# Minibinder variants against RimM

The target was ribosome maturation factor RimM from Bacteroides fragilis.

Target sequence: MIKREDVYKIGLFNKPHGIHGELSFTFTDDIFDRADCDYLICRLDDIFVPFFIEEYRFRSDSTALVKLEGVDTAERARMFTNVEVYFPVKHAEEAGPGELSWDFFVGFRVEDVRHGALGKVTDVDTSTVNTLFVVDRDGDELLIPAQEELIAGIDQKHKIITVDLPEGLLSLDECDDEES

Starting binder: GPPFDLIDASLRIARRYIRAPGEDEEELREEAKRLFREAFGDRDIELVDFLFERVERFYARIRRIYN

Here is the predicted structure of the unmutated complex.
Amino acid sequence: MIKREDVYKIGLFNKPHGIHGELSFTFTDDIFDRADCDYLICRLDDIFVPFFIEEYRFRSDSTALVKLEGVDTAERARMFTNVEVYFPVKHAEEAGPGELSWDFFVGFRVEDVRHGALGKVTDVDTSTVNTLFVVDRDGDELLIPAQEELIAGIDQKHKIITVDLPEGLLSLDECDDEES
Amino acid sequence: GPPFDLIDASLRIARRYIRAPGEDEEELREEAKRLFREAFGDRDIELVDFLFERVERFYARIRRIYN
């Protein structure tokens, strides 16, 4: 059985397109076009169900039309309305770290180069133009900018992301360099 | 909970008859489908059977893709 830890979210099937089973797909990660993996994973009633891709074509840099194997009619396609779409972590890792969506790091522990452990990523907030890691720090919510320039390292095997945050973000006293 | 136990049992049987077919394949498939339907109790049976067939298709092809 495919488990949540095996996959990460890359987008959403919005609705059927046309009469032959095509689906409107809004994505945050184009990994399905880059990795050697020809299936997508749909979350249906909290079960992760795999579907092979027959073909797809881009409509924009964040939207596509997707034809899944076995989804050949508008009636069958309707079951995918507002369905979350996931991708296998193992296949995404083959594409390289700089090409992954930020949702890939959900479930990772976050460590800062100066402050040590910050907590676990529980969500990625994309509601604004400034993408944020939502980090659970001992029951408190910590918001960390999700930016490539702040990433110091990624340990995918142990699920650790190392960040280099601006000094003022977490420290109250260390930003005063009177002693220099 | 109960749905994950039934689904896991169903999918273990499905992997067996797809990857190591034998004379009891039809009986195993019917048992796997029964368990899968039970897990989705209030869903349309045509939908549930369709999802099961997608998983069967996955197990048939995944071994060629990864090995």

All structures and outcomes here were predicted, not measured, and real binding may differ.

## Round 1: Y66D

Y66D, in the binder's C-terminal loop, came out slightly ahead in the prediction and became the incumbent. The tyrosine had rested against target H91 and hydrogen-bonded to it, whereas the aspartate found no lasting partner. The contacts did not explain the gain.

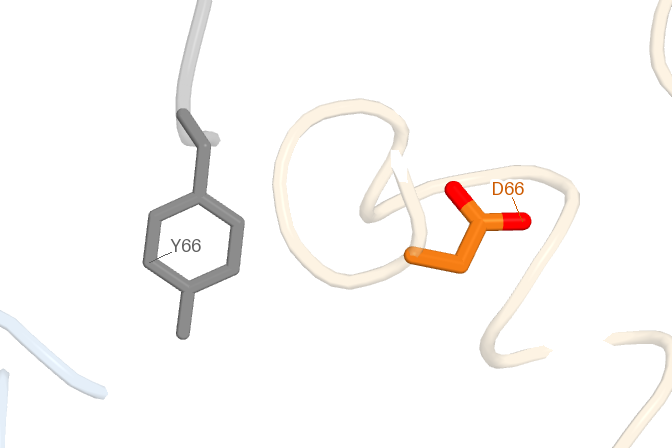
Y66D, with the old binder overlaid on the new pose, the old side chain gray and the new orange; target residues, blue elsewhere, are too distant to appear. Here and below, any dashes link polar atoms that lie close in one sampled model; the discussion ignores those that don't recur across predictions.

## Round 2: P2W/R43N/L51F

With P2W/R43N/L51F, computed binding fell sharply, and the incumbent stayed. Binder loop residue R43 had formed a salt bridge with target D45, while P2 near the N-terminus and L51 in helix 3 had only grazed the target. The variant could not be placed reliably. Lost charge or added bulk might have been responsible, but no single mutation could be blamed.

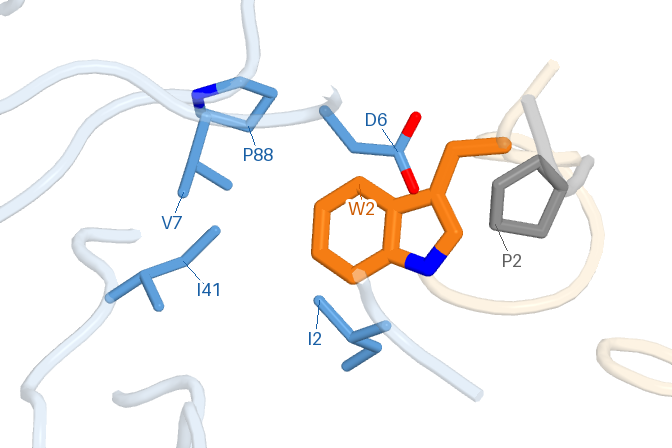
P2W, with the old binder overlaid on the new pose, beside target I2, D6, V7, I41 and P88.

## Round 3: L47R

L47R, in helix 3, was predicted to strengthen binding and was carried forward. Like the leucine, the arginine lay against target M79, but it also formed a salt bridge with target D45. Its long hydrocarbon stem probably preserved the packing while its charged tip reached the acidic loop. Binder P2, F36 and F40 also gained contacts along that loop.

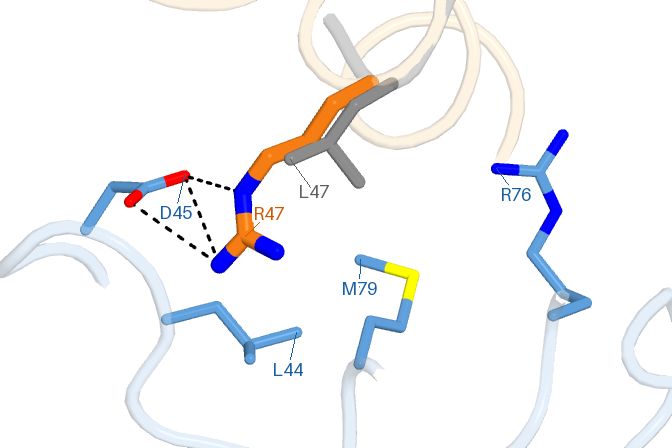
L47R among target L44, D45, R76 and M79.

## Round 4: D8L/F58L/I65W

The calculation strongly disfavored D8L/F58L/I65W, which was dropped. In helix 3, binder F58 had nestled against target I2, Y39, P50 and F52, whereas binder D8 and I65 had made only glancing contacts. No trustworthy binding arrangement emerged. Leucine may have been too small for that hydrophobic patch, although the accompanying mutations left the cause open.

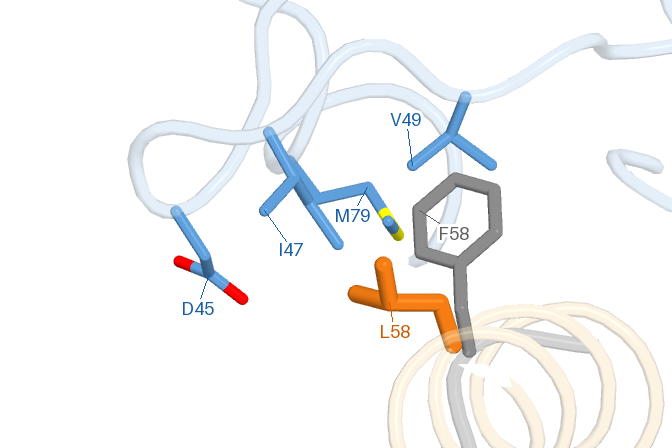
F58L, with the old binder overlaid on the new pose, near target D45, I47, V49 and M79.

## Round 5: R64E

R64E left computed binding about level and was not kept. Both side chains, in the binder's C-terminal loop, merely brushed target K90, so the charge reversal produced no salt bridge. New contacts from binder N67 to target M1 and D6 brought no net benefit.

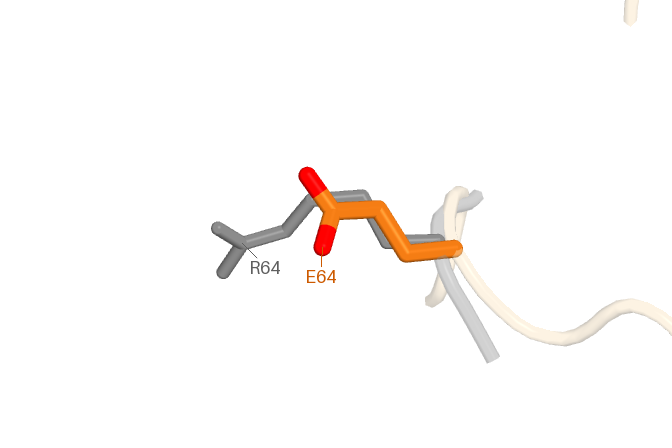
R64E, with no target residue near enough to show.

## Round 6: R43K/E46Q/F58M

R43K/E46Q/F58M underperformed badly in silico and was discarded. It altered the binder's R43 salt bridge to target D45, a faint helix 3 contact with target R76, and the aromatic ring on the hydrophobic patch. The modelled complex was too uncertain to interpret. Binder positions 43 and 58 had each now figured in two large setbacks, though never alone.

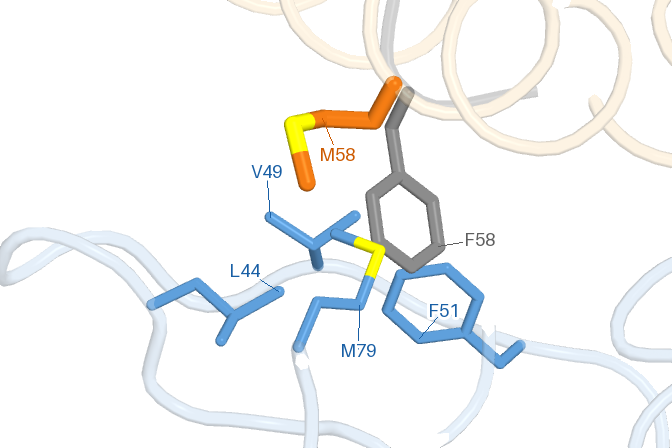
F58M, with the old binder overlaid on the new pose, near target L44, V49, F51 and M79.

## Round 7: I62T

The calculation was indifferent to I62T, so the incumbent stood. This loop isoleucine had leaned on target Y39 and F52, while the smaller, more polar threonine scarcely reached F52. New salt bridges, from binder R61 to target E69 and binder D66 to target K90, may have offset the lost packing.

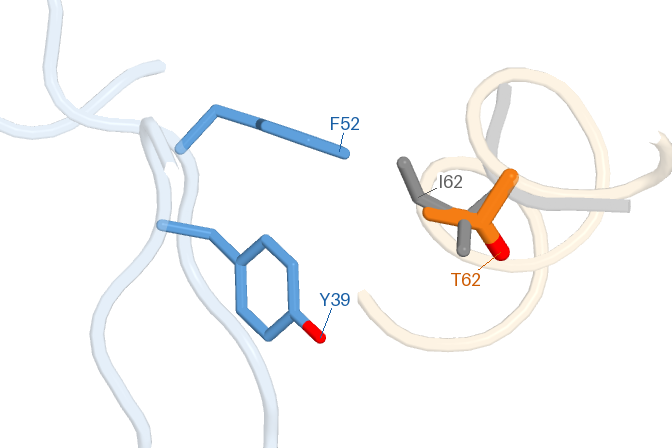
I62T beside target Y39 and F52.

## Round 8: D66Y

The reversion D66Y came out about even in the prediction and was not retained. Where the aspartate had lacked a stable contact, the tyrosine settled against target I2 and D6, away from its earlier partner, H91. Together with round 1, this suggested an adaptable tail whose extra contacts counted for little on their own.

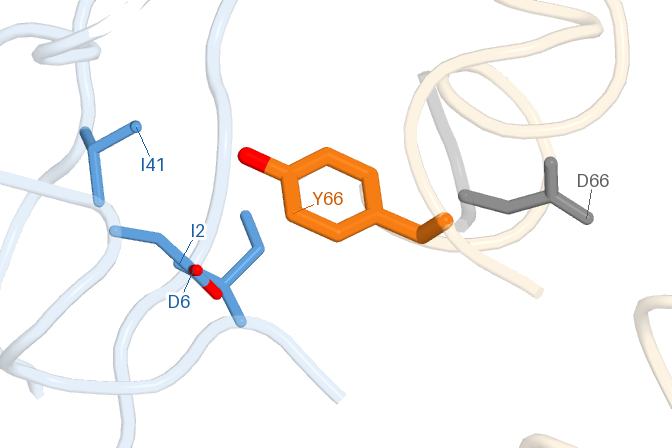
D66Y with target I2, D6 and I41.

## Round 9: R54L

R54L, in helix 3, was predicted to weaken binding greatly and was rejected. The arginine had lain against target F51 and formed a salt bridge with target E69. Leucine kept the first contact and added target G70, but could offer no polar interaction, a plausible reason for the drop. Contacts from helix 1 shifted too, with binder I7 and L11 losing target M1.

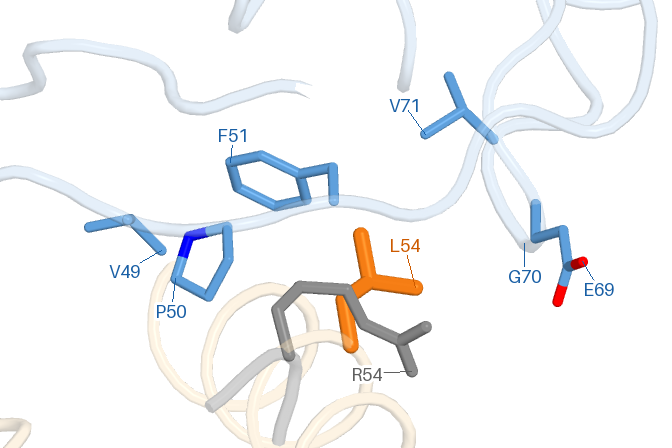
R54L with target V49, P50, F51, E69, G70 and V71.

## Round 10: V55Y/R64E/D66Y

V55Y/R64E/D66Y slightly outperformed the incumbent in silico and replaced it. In helix 3, binder V55 had hardly reached target V49 and P50. The larger tyrosine packed against both, plus target M1, I2 and F48, and hydrogen-bonded to the backbones of I2 and F48. Binder E64 hydrogen-bonded to target H91, and binder Y66 to target Y39.

Y55 appeared to fill vacant space, and the other two mutations had each been neutral, but V55Y was never tried alone, so the gain belonged to the combination. Binder R54 lost its salt bridge yet had a hydrogen bond to the backbone of target E69, suggesting that round 9 reflected more than charge pairing.

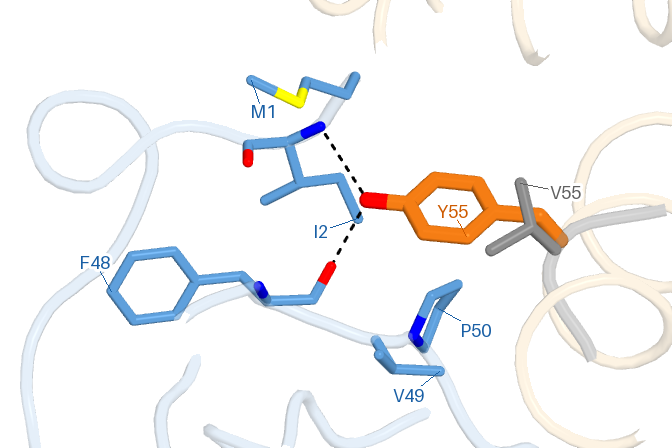
V55Y among target M1, I2, F48, V49 and P50.

## Round 11: P3D/F4Y/I7V

Computed binding hardly moved with P3D/F4Y/I7V, and the incumbent remained. Binder position 3 had no persistent contact before or after. In helix 1, V7 still reached target M1, while Y4 kept the ring's contacts with target M1 and I47 and added a hydrogen bond to the backbone of target D46. Losses elsewhere, including binder D8's hydrogen bond to target M1, may have cancelled any benefit.

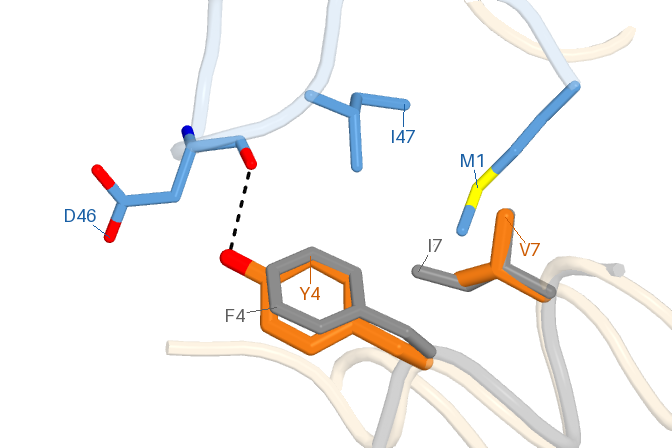
F4Y and I7V with target M1, D46 and I47.

## Round 12: F4Y

Alone, F4Y was neither favored nor disfavored by the calculation, and it was set aside. The ring packed as before, and the hydrogen bond to the backbone of target D46 reappeared. Such a bond may do little more than replace one to water. Binder R61 also lost its salt bridge with target E69.

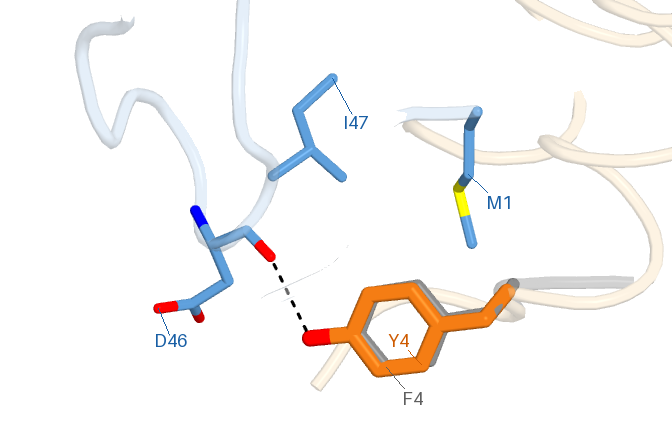
F4Y beside target M1, D46 and I47.

## Round 13: E64M

E64M roughly tied with the incumbent in the prediction and was not adopted. The loop glutamate's hydrogen bond to target H91 disappeared, and methionine made no consistent contact instead. That bond seemed dispensable, although new packing of binder I65 against target I2 and Y39 may have compensated.

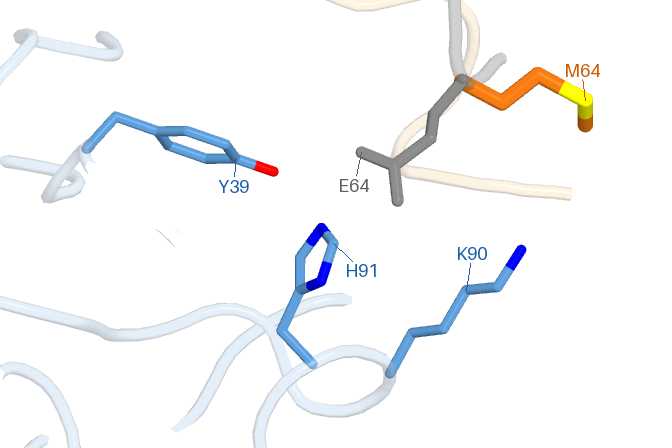
E64M near target Y39, K90 and H91.

## Round 14: P2V/F4Y/L6K

P2V/F4Y/L6K made no appreciable difference to computed binding, leaving the incumbent in place. Binder V2 touched target D46 as the proline had, and position 6 in helix 1 stayed out of the interface. Binder Y4 again formed its backbone hydrogen bond without evident reward.

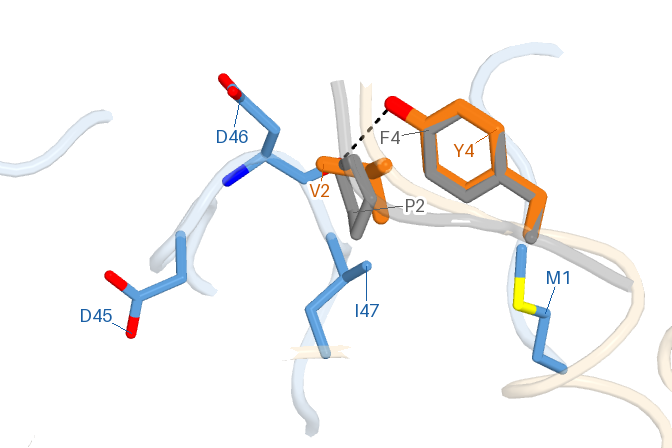
F4Y and P2V with target M1, D45, D46 and I47.

## The best design and what the predictions favored

The best design came from round 10 and finished far ahead of the start in the prediction. It carried L47R/V55Y/R64E, with position 66 restored to tyrosine, and its interface was modelled with confidence.

Final binder: GPPFDLIDASLRIARRYIRAPGEDEEELREEAKRLFREAFGDRDIERVDFLFERYERFYARIREIYN

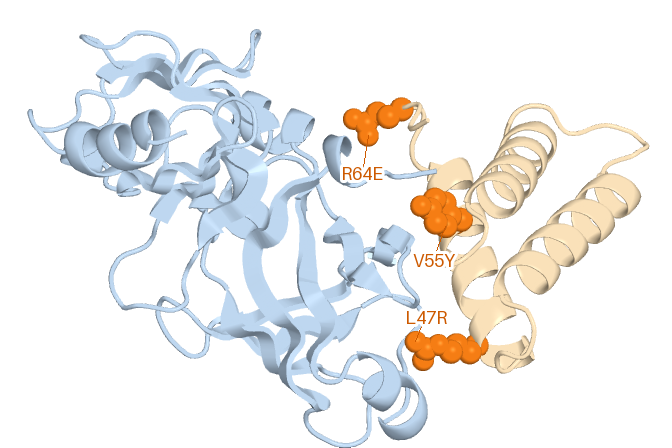
The final complex, with the target pale blue, the binder pale orange and side chains that differ from the start as orange spheres.

The predictions favored a binder whose helix 3 laid aromatic side chains across the target's hydrophobic surface: F50 on target F51 and M79, Y55 between the target's N-terminus and its F48–P50 strand, and F58 on target I2, Y39 and P50. From helix 1, hydrophobic F4, I7 and L11 covered target M1.

Around that core, the calculation favored arginines facing acidic loops: binder R43 and R47 at target D45, and binder R54, R57 and R61 around target E69. Single mutations supported R47 and R54 most directly.

The clearest thing to avoid was leucine at binder position 54. Replacing binder F58 or R43 also looked risky, though only combined mutations implicated them. Extra contacts from binder position 4 or the C-terminal tail offered little predicted benefit by themselves.